User: A phenylalanine on one of the target's strands lies against a helix of my 63-residue minibinder. The target is an ApeI dehydratase-like domain-containing protein from Streptomyces.

Target sequence: MSVAFATPLNRTVQTLERRPDGATTRLTVGADEQVFRGHYPDFPIFPGVCLVETVHHAALANPPAEEGQPVLTAVESVRFLSPVFPDDEVTVELEWKLKAGAWKAHAALSTPRGRTAQIRLGYELREAT

Starting binder: SIEEEIDRFAKEEGFSEEERRVLVEEAKMVNRHFEERGIKISAELILEHVLQYYYFYWKRRNQ

This is the structural model for those sequences.
């Protein structure tokens, strides 16, 4: 059953700094996240899909333009460099890039122990209704 | 299919049948997660995700 990978995240992604071309955000991964119950027994590791969701939340909170809403259209690249454990603080360094009329979110994720992931997502900006 | 691609790569890497089964099940769960959001994700990206997490988990068990 996919319930073990169900997101929402228990905690809110916090924006620490906004820049014209990106942002720095932070998420504290609580030991109480329900995903740890199934991923994995006796060795809890924050799932990679939850790291993708973390980047997605950072992108939604820090859109690349003043008008339009980012709509996630693609997962272009994921690279997981080290595991994220309960109680870790995950910092996302988000950079927006415009390529061929589409917005790309390039994210470098880290904890105090070092780099944990590199994630690239594709977005379209759509009109708010 | 994602199942075929995962199994093929796992065989080439020398994974056991049990390990291949775990990889395939993880890949199906990851694929379903994005399908529920209307997002297609390539087999190569799914493979990168599941192999890396498999290494995090199984390498720990073998040390």
């Amino acid at each position: 059953m996919s319930v073990a990978f169900a997101t929402p995240l228990n905690r809110t992604v916090q924006t620490l700094e906004r820049r014209p071309d990106g942002a720095t955000t932070r998420l504290t991964v609580g030991a109480d996240e329900q995903v740890f119950r199934g991923h994995y027994p006796d060795f809890p590791i924050f799932p990679g899909v939850c790291l993708v969701e973390t980047v997605h939340h950072a992108a939604l909170a820090n859109p690349p333009a003043e008008e339009g809403q980012p709509v996630l259209t693609a997962v272009e690249s994921v690279r997981f460099l080290s595991p994220v454990f309960p109680d870790d603080e995950v910092t996302v360094e988000l950079e927006w890039k415009l390529k061929a009329g589409a917005w790309k979110a390039h994210a470098a994720l880290s904890t105090p122990r070092g780099r944990t992931a590199q994630i690239r997502l594709g977005y379209e900006l759509r009109e708010a209704t | 299919s994602i199942e075929e691609e995962i199994d093929r790569f796992a065989k080439e890497e020398g994974f056991s049948e049990e390990e291949r089964r775990v990889l395939v099940e993880e890949a199906k769960m990851v694929n379903r997660h994005f399908e529920e959001r209307g997002i297609k994700i390539s087999a190569e990206l799914i493979l990168e995700h599941v192999l890396q997490y498999y290494y995090f988990y199984w390498k720990r068990r073998n040390q």

What surrounds that phenylalanine?

Reply: It is the target's Phe80, met by His49, Gln52, Tyr53 and Phe56 of the binder's third helix. The binder's second helix covers target Val49, and the loop between these helices runs beside target Leu72, Ala74 and Val75. The structures and all effects on binding are computed, so they are plausible estimates rather than measurements.

User: What does Lys40Arg do in the binder's loop?

Reply: Lys40 has no lasting contact with the target. The mutation is predicted to impair binding, so the starting design remains the incumbent, the best so far. The candidate cannot be placed reliably on the target, leaving no contacts to explain why so mild a change hurts.

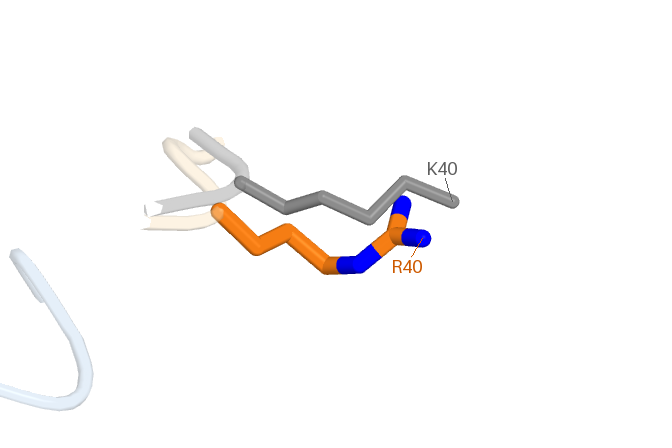
Lys40Arg, with the old side chain gray and the new one orange; target residues, blue in close-ups, are too distant to appear here. Throughout, dashed lines are the polar contacts of just the one model drawn; only those that persist from model to model count as bonds in the text.

User: And Phe34Tyr, in the second helix?

Reply: Phe34 rests against target Val49, Val52 and Val75. The modelled interaction gets stronger, and this candidate becomes the incumbent. Tyr34 keeps target Val49 and Val75 but leaves Val52, while binder Arg37 gains a hydrogen bond to the backbone of target Phe5. The hydroxyl may shift the helix a little while the ring preserves hydrophobic packing.

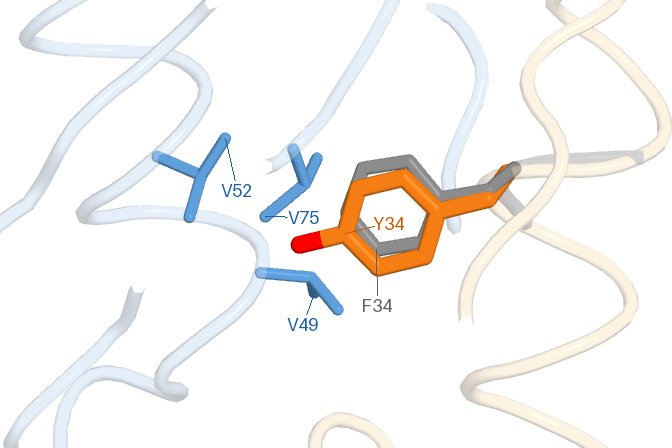
Phe34Tyr beside target Val49, Val52 and Val75.

User: What about Tyr57Ile, in the third helix?

Reply: Tyr57 touches target Tyr40 and Phe43 and hydrogen-bonds to target Asp42. Predicted binding is about the same, and the tyrosine stays. Ile57 has no persistent partner, binder Arg37 loses its new hydrogen bond, and binder Phe56 leaves target Leu81. These contacts seem dispensable, which also casts doubt on that hydrogen bond as the source of the previous gain.

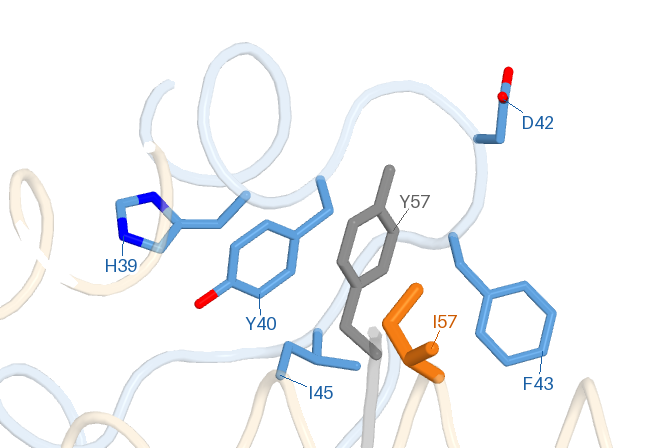
Tyr57Ile with target Tyr40, Asp42 and Phe43.

User: How does Val30Trp fare?

Reply: Val30, in the second helix, only grazes target Val49. Tryptophan is predicted to impair binding severely and is not kept. No dependable bound arrangement emerges, perhaps because the indole is too bulky to let the helix settle against the target.

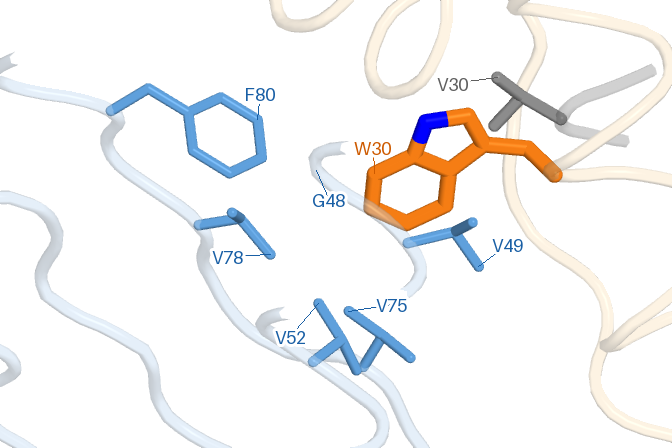
Val30Trp among target Gly48, Val49, Val52, Val75, Val78 and Phe80.

User: And the combination Val30Trp/Tyr53Phe?

Reply: In the incumbent, Val30 brushes target Val49 and Tyr53 leans on target Tyr40. The modelled interaction gets much weaker, again without a credible complex. Removing the hydroxyl at binder position 53 does not rescue the tryptophan, which is damaging enough alone.

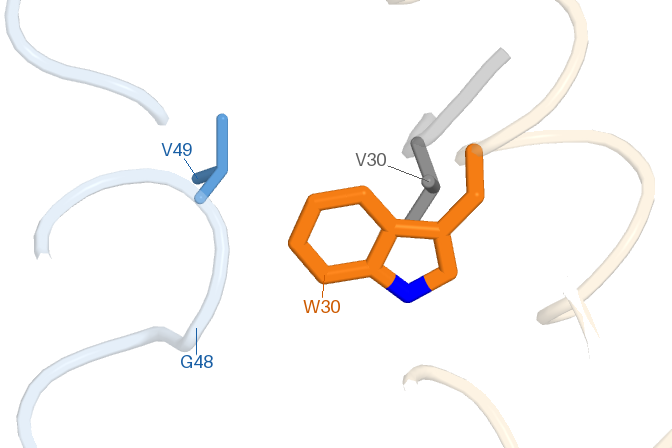
The Val30Trp mutation of this pair, near target Gly48 and Val49.

User: What happens with Glu48Trp?

Reply: Glu48, in the third helix, lies against target Val78. The mutation is predicted to impair binding, so glutamate stays. Trp48 spreads over target Val78, Arg79 and Phe80, and binder Lys40 gains contacts with target Thr73 and Ala74. However, binder Phe56 loses target Phe80, and binder Arg37 loses its bond to target Phe5. The indole may displace existing packing on Phe80, so that touching more of the target brings no benefit.

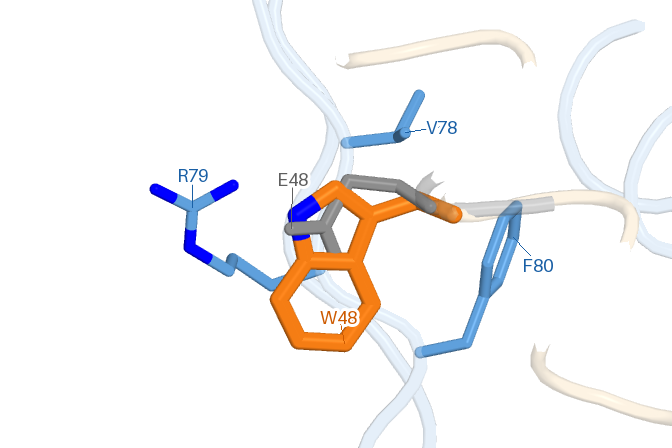
Glu48Trp against target Val78, Arg79 and Phe80.

User: What does Lys40Arg do with Tyr34 in place?

Reply: Lys40 still has no regular partner. This time the modelled interaction gets stronger, and Arg40 joins the incumbent. Its backbone hydrogen-bonds to the backbones of target Thr73 and Val75, as neighbouring strands do in a sheet, and it touches target Ala74. Elsewhere, binder Val30 reaches target Phe5, binder Tyr53 trades target Tyr40 for Ile45 and the Phe46 backbone, and binder Arg37 and Gln52 lose hydrogen bonds. The strand pairing plausibly helps, and since the same mutation hurts alongside Phe34, its benefit appears to depend on Tyr34.

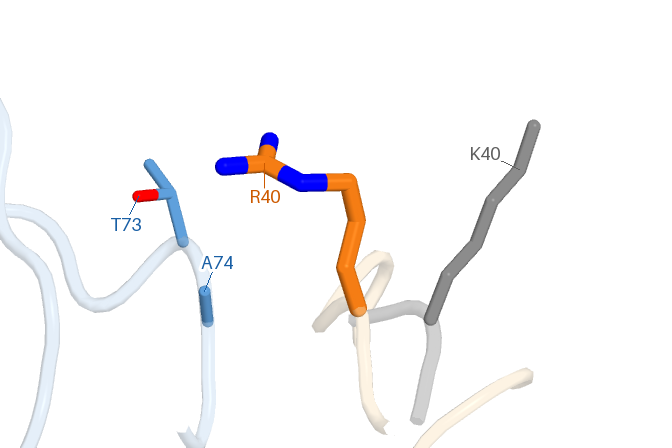
Lys40Arg alongside target Thr73 and Ala74.

User: How about Glu26Phe/Val30Glu, both in the second helix?

Reply: Glu26 hydrogen-bonds to target Tyr40, and Val30 sits against target Phe5 and Val49. The pair is predicted to impair binding greatly and is dropped. Its placement is uncertain. Losing a hydrogen-bond acceptor and pushing a charge into a hydrophobic patch could each be costly, but their effects cannot be separated.

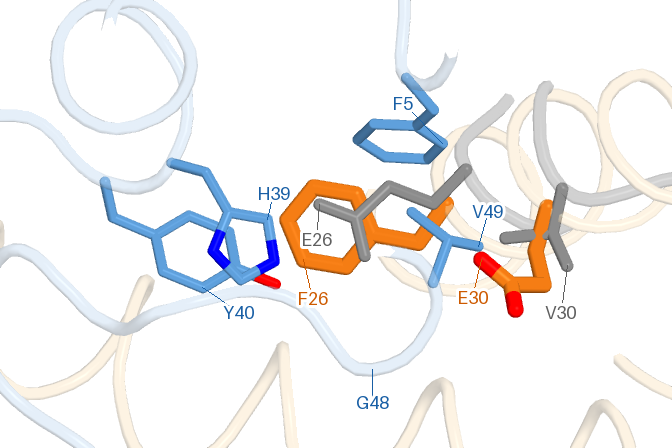
Glu26Phe/Val30Glu laid onto the incumbent's pose, with target Phe5, Tyr40 and Val49.

User: What does His33Met change?

Reply: His33, also in the second helix, contacts target Val49. With methionine the modelled interaction gets far weaker, so histidine remains. Met33 still reaches target Val49, but binder Met29 and Val30 leave target Phe5, and binder Arg40 loses its backbone bond to target Thr73. Binder Gln52 and Tyr53 gain contacts, evidently without compensating. The flat, polar ring may position the helix in a way a flexible chain cannot.

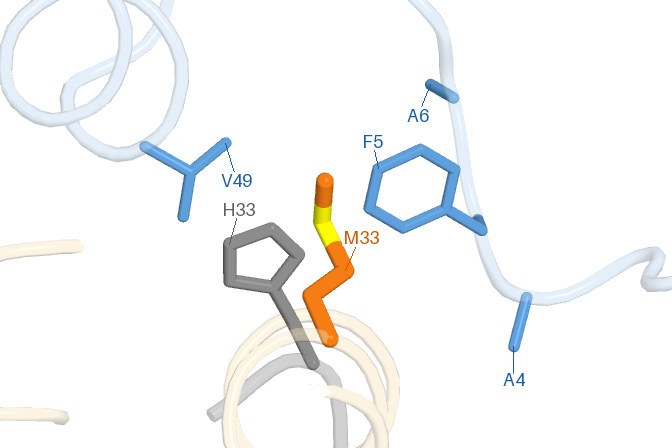
His33Met near target Ala4, Phe5, Ala6 and Val49.

User: And His33Asp/Ile39Met?

Reply: His33 meets target Val49, while Ile39, in the loop, covers target Leu72, Thr73 and Ala74. Together the mutations are predicted to impair binding sharply, and neither is kept. There is no trustworthy pose to inspect. A short, charged aspartate probably suits the valine poorly, though losing the branched isoleucine may also matter.

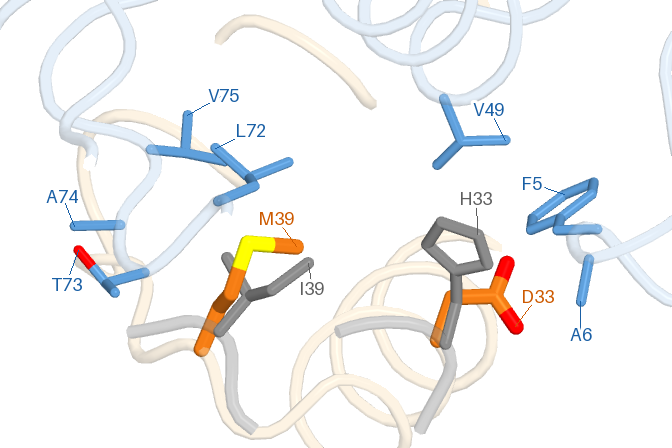
His33Asp/Ile39Met superimposed on the incumbent's pose, with target Val49, Leu72, Thr73 and Ala74.

User: What about Glu35Lys/Val50Ala?

Reply: Neither Glu35 in the second helix nor Val50 in the third consistently touches the target. The pair is predicted to improve binding, and both mutations are carried forward. The new residues also stay clear of the target. Binder Tyr53 regains target Tyr40 while leaving Phe46, Pro47 and Gly48, and binder Tyr57 hydrogen-bonds to target Asp42. The effect is presumably indirect, through charge or packing between the helices, and neither mutation can take the credit alone.

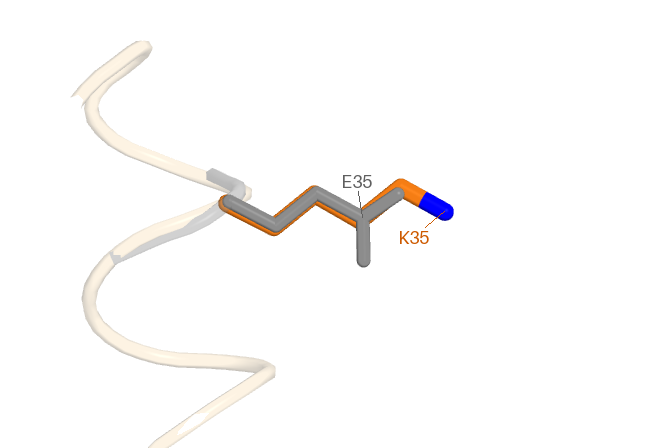
The Glu35Lys mutation of this pair, with no target residue near enough to draw.

User: What does Tyr53Phe do by itself?

Reply: Tyr53 now lies against target Tyr40 and Ile45. The modelled interaction is essentially unchanged, and the incumbent stands. Phe53 retains the contact with target Tyr40, suggesting that the hydroxyl contributes little here.

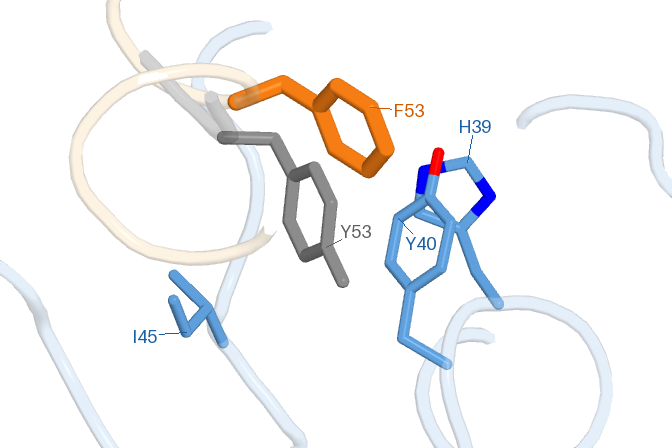
Tyr53Phe beside target His39, Tyr40 and Ile45.

User: And Tyr34Phe/Tyr53Ser?

Reply: Tyr34 covers target Val49 and Val75, and Tyr53 meets target Tyr40 and Ile45. The modelled interaction gets weaker, so both tyrosines stay. Phe34 adds target Val52, Ser53 exchanges the ring's packing for a hydrogen bond to target His39, and binder Phe56 loses target Phe80. Undoing the earlier favorable mutation at position 34 is a likely cost, but serine may share the blame.

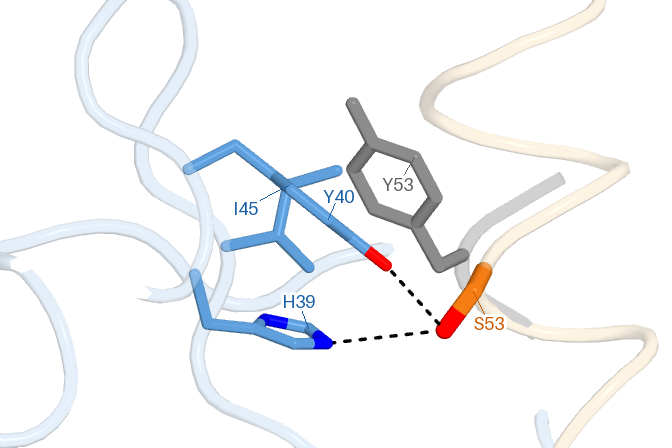
The Tyr53Ser mutation of this pair, with target His39, Tyr40 and Ile45.

User: How does Tyr53Thr/Arg60Pro compare?

Reply: Tyr53 contacts target Tyr40 and Ile45, and Arg60, near the end of the third helix, rests on target Phe43. Predicted binding holds level, and the pair is not adopted. Thr53 hydrogen-bonds to target His39 and touches Tyr40, Pro60 has no stable contact, and binder Tyr57 picks up target Ile45. The mutations could both be neutral, or they could cancel.

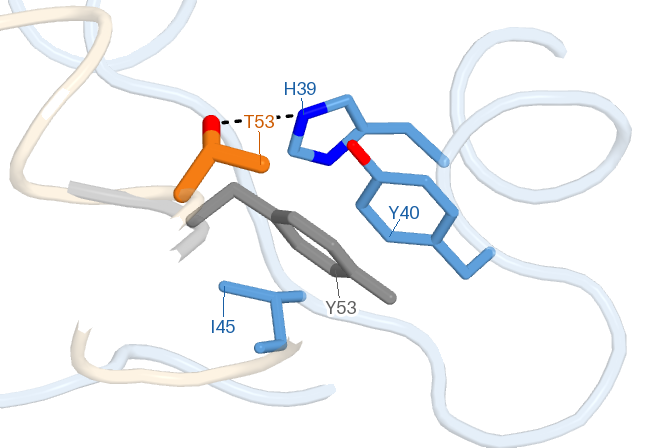
The Tyr53Thr mutation of this pair, near target His39, Tyr40 and Ile45.

User: What about Arg61Asn?

Reply: Arg61, at the same end of the helix, forms a salt bridge with target Asp42. The mutation makes little difference to predicted binding, so arginine stays. Asn61 loses touch with the target, while binder Phe56 gains target Ile45. A salt bridge at the rim may be worth little because water competes for both charges.

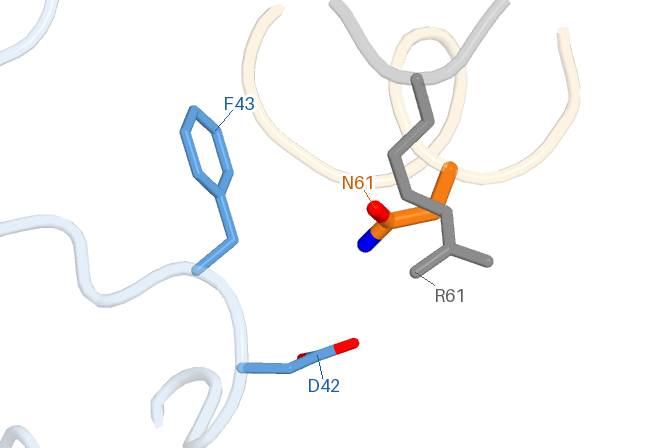
Arg61Asn with target Asp42 and Phe43.

User: And Arg60Pro alone?

Reply: Arg60 leans on target Phe43. Proline is predicted to improve binding, making this candidate the incumbent. Pro60 itself has no steady partner, but binder Arg61 takes over target Phe43, binder Met29 reaches target His39, and binder Tyr57 gains target Ile45 while losing its bond to Asp42. Proline disrupts helical hydrogen bonding and may reshape the helix end so that its neighbours fit better. The result also suggests that Tyr53Thr offsets this benefit in the earlier pair.

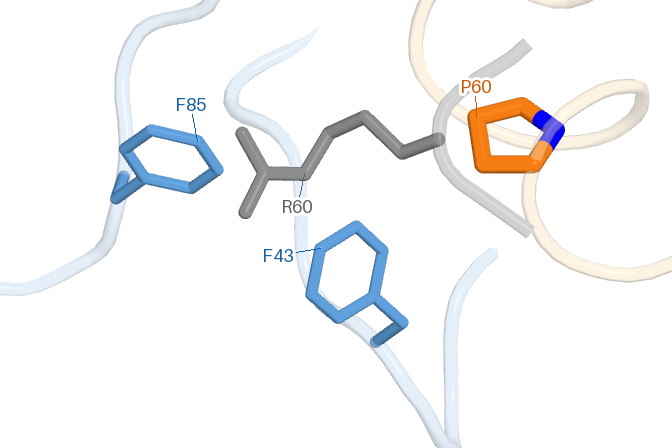
Arg60Pro near target Phe43 and Phe85.

User: What happens with Glu26Tyr/His49Arg?

Reply: Glu26 hydrogen-bonds to target His39 and Tyr40. His49, in the third helix, nestles among target Gly48, Val49, Val78 and Phe80. The modelled interaction gets much weaker, and the incumbent holds. No convincing complex forms. A long, charged arginine may fit that nonpolar hollow badly, and tyrosine may break the glutamate's bonds, but either could be responsible.

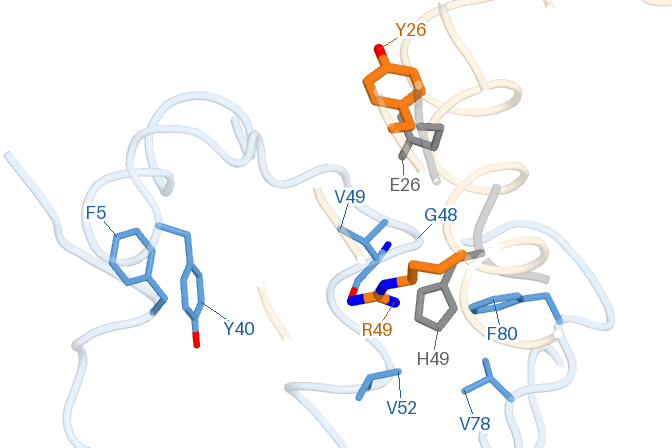
Glu26Tyr/His49Arg with target Tyr40, Gly48, Val49, Val78 and Phe80.

User: How does Tyr34Asn fare?

Reply: Tyr34 lies across target Val49 and Val75. Asparagine is predicted to impair binding heavily and is rejected. The binder's position becomes uncertain, probably because a small polar amide cannot cover the valines as either aromatic ring does.

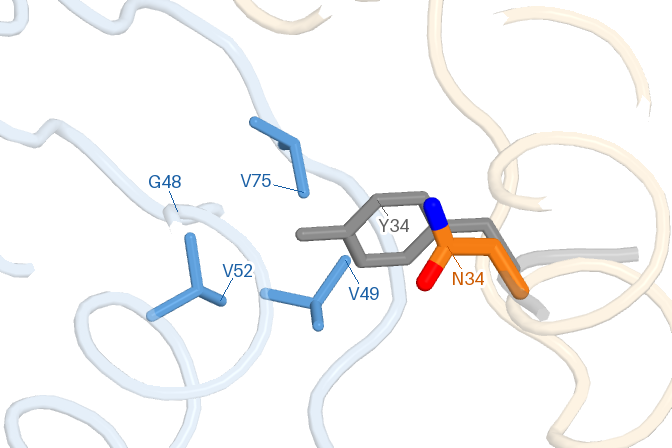
Tyr34Asn laid onto the incumbent's pose, beside target Val49, Val52 and Val75.

User: And Leu45Asp?

Reply: Leu45, early in the third helix, runs along target Val75, Glu76, Ser77 and Val78. The modelled interaction stays about as strong, and leucine is retained. Asp45 keeps target Ser77 and Val78 and hydrogen-bonds to the Val78 backbone, while binder His33 loses target Thr7. A polar bond to the strand may make up for the reduced packing.

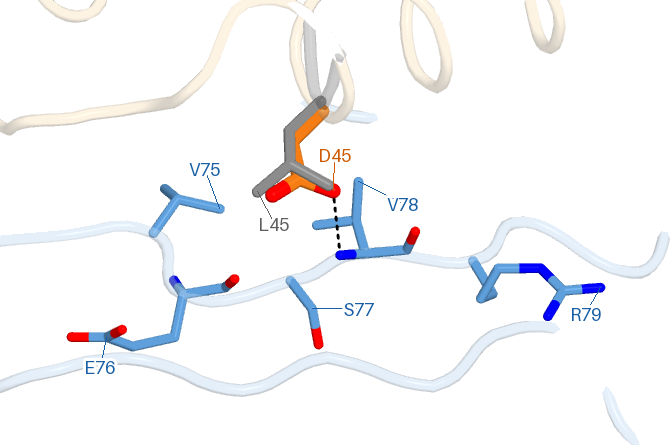
Leu45Asp along the target stretch from Val75 to Arg79.

User: Which design is best overall?

Reply: It carries Phe34Tyr/Glu35Lys/Lys40Arg/Val50Ala/Arg60Pro, and its modelled interaction is far stronger than that of the start, with a confidently predicted interface.

Its sequence is: SIEEEIDRFAKEEGFSEEERRVLVEEAKMVNRHYKERGIRISAELILEHALQYYYFYWKPRNQ

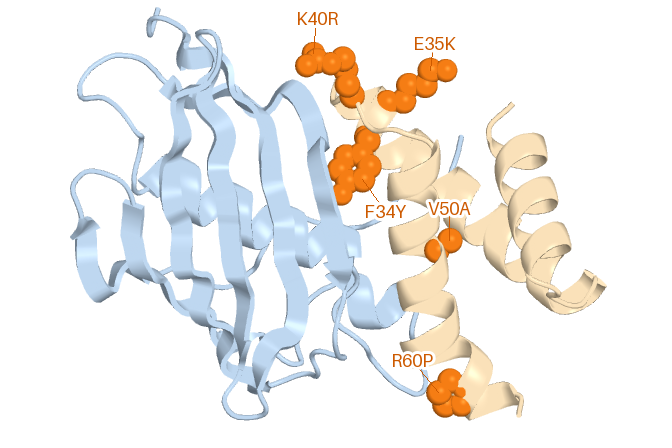
The final complex, with the target pale blue, the binder pale orange and the side chains that differ from the start as orange spheres.

User: What does this target want from a binder?

Reply: In the binder's second helix, the predictions favor an aromatic ring at position 34, preferably tyrosine, over target Val49 and Val75, with histidine at 33 and a small hydrophobic residue at 30. With Tyr34 present, they favor arginine at loop position 40, whose backbone pairs with the target strand. Binder His49 and Phe56 pack around target Phe80, binder Glu26 bonds to target His39 and Tyr40, and binder Ile39 covers target Leu72 and Ala74. These look worth keeping, although none is mutated alone.

The predictions are more permissive elsewhere in the binder. Position 53 seems to prefer a ring but needs no hydroxyl, while 45 accepts aspartate, 57 isoleucine and 61 asparagine. Proline at 60 and the Lys35/Ala50 pair are favored without steady target contacts of their own. The changes to avoid, on these predictions, are tryptophan at 30 or 48, replacing His33, a small polar residue at 34 and, less certainly, a charged side chain at 30 or 49, where the binder meets the hydrophobic surface around target Val49.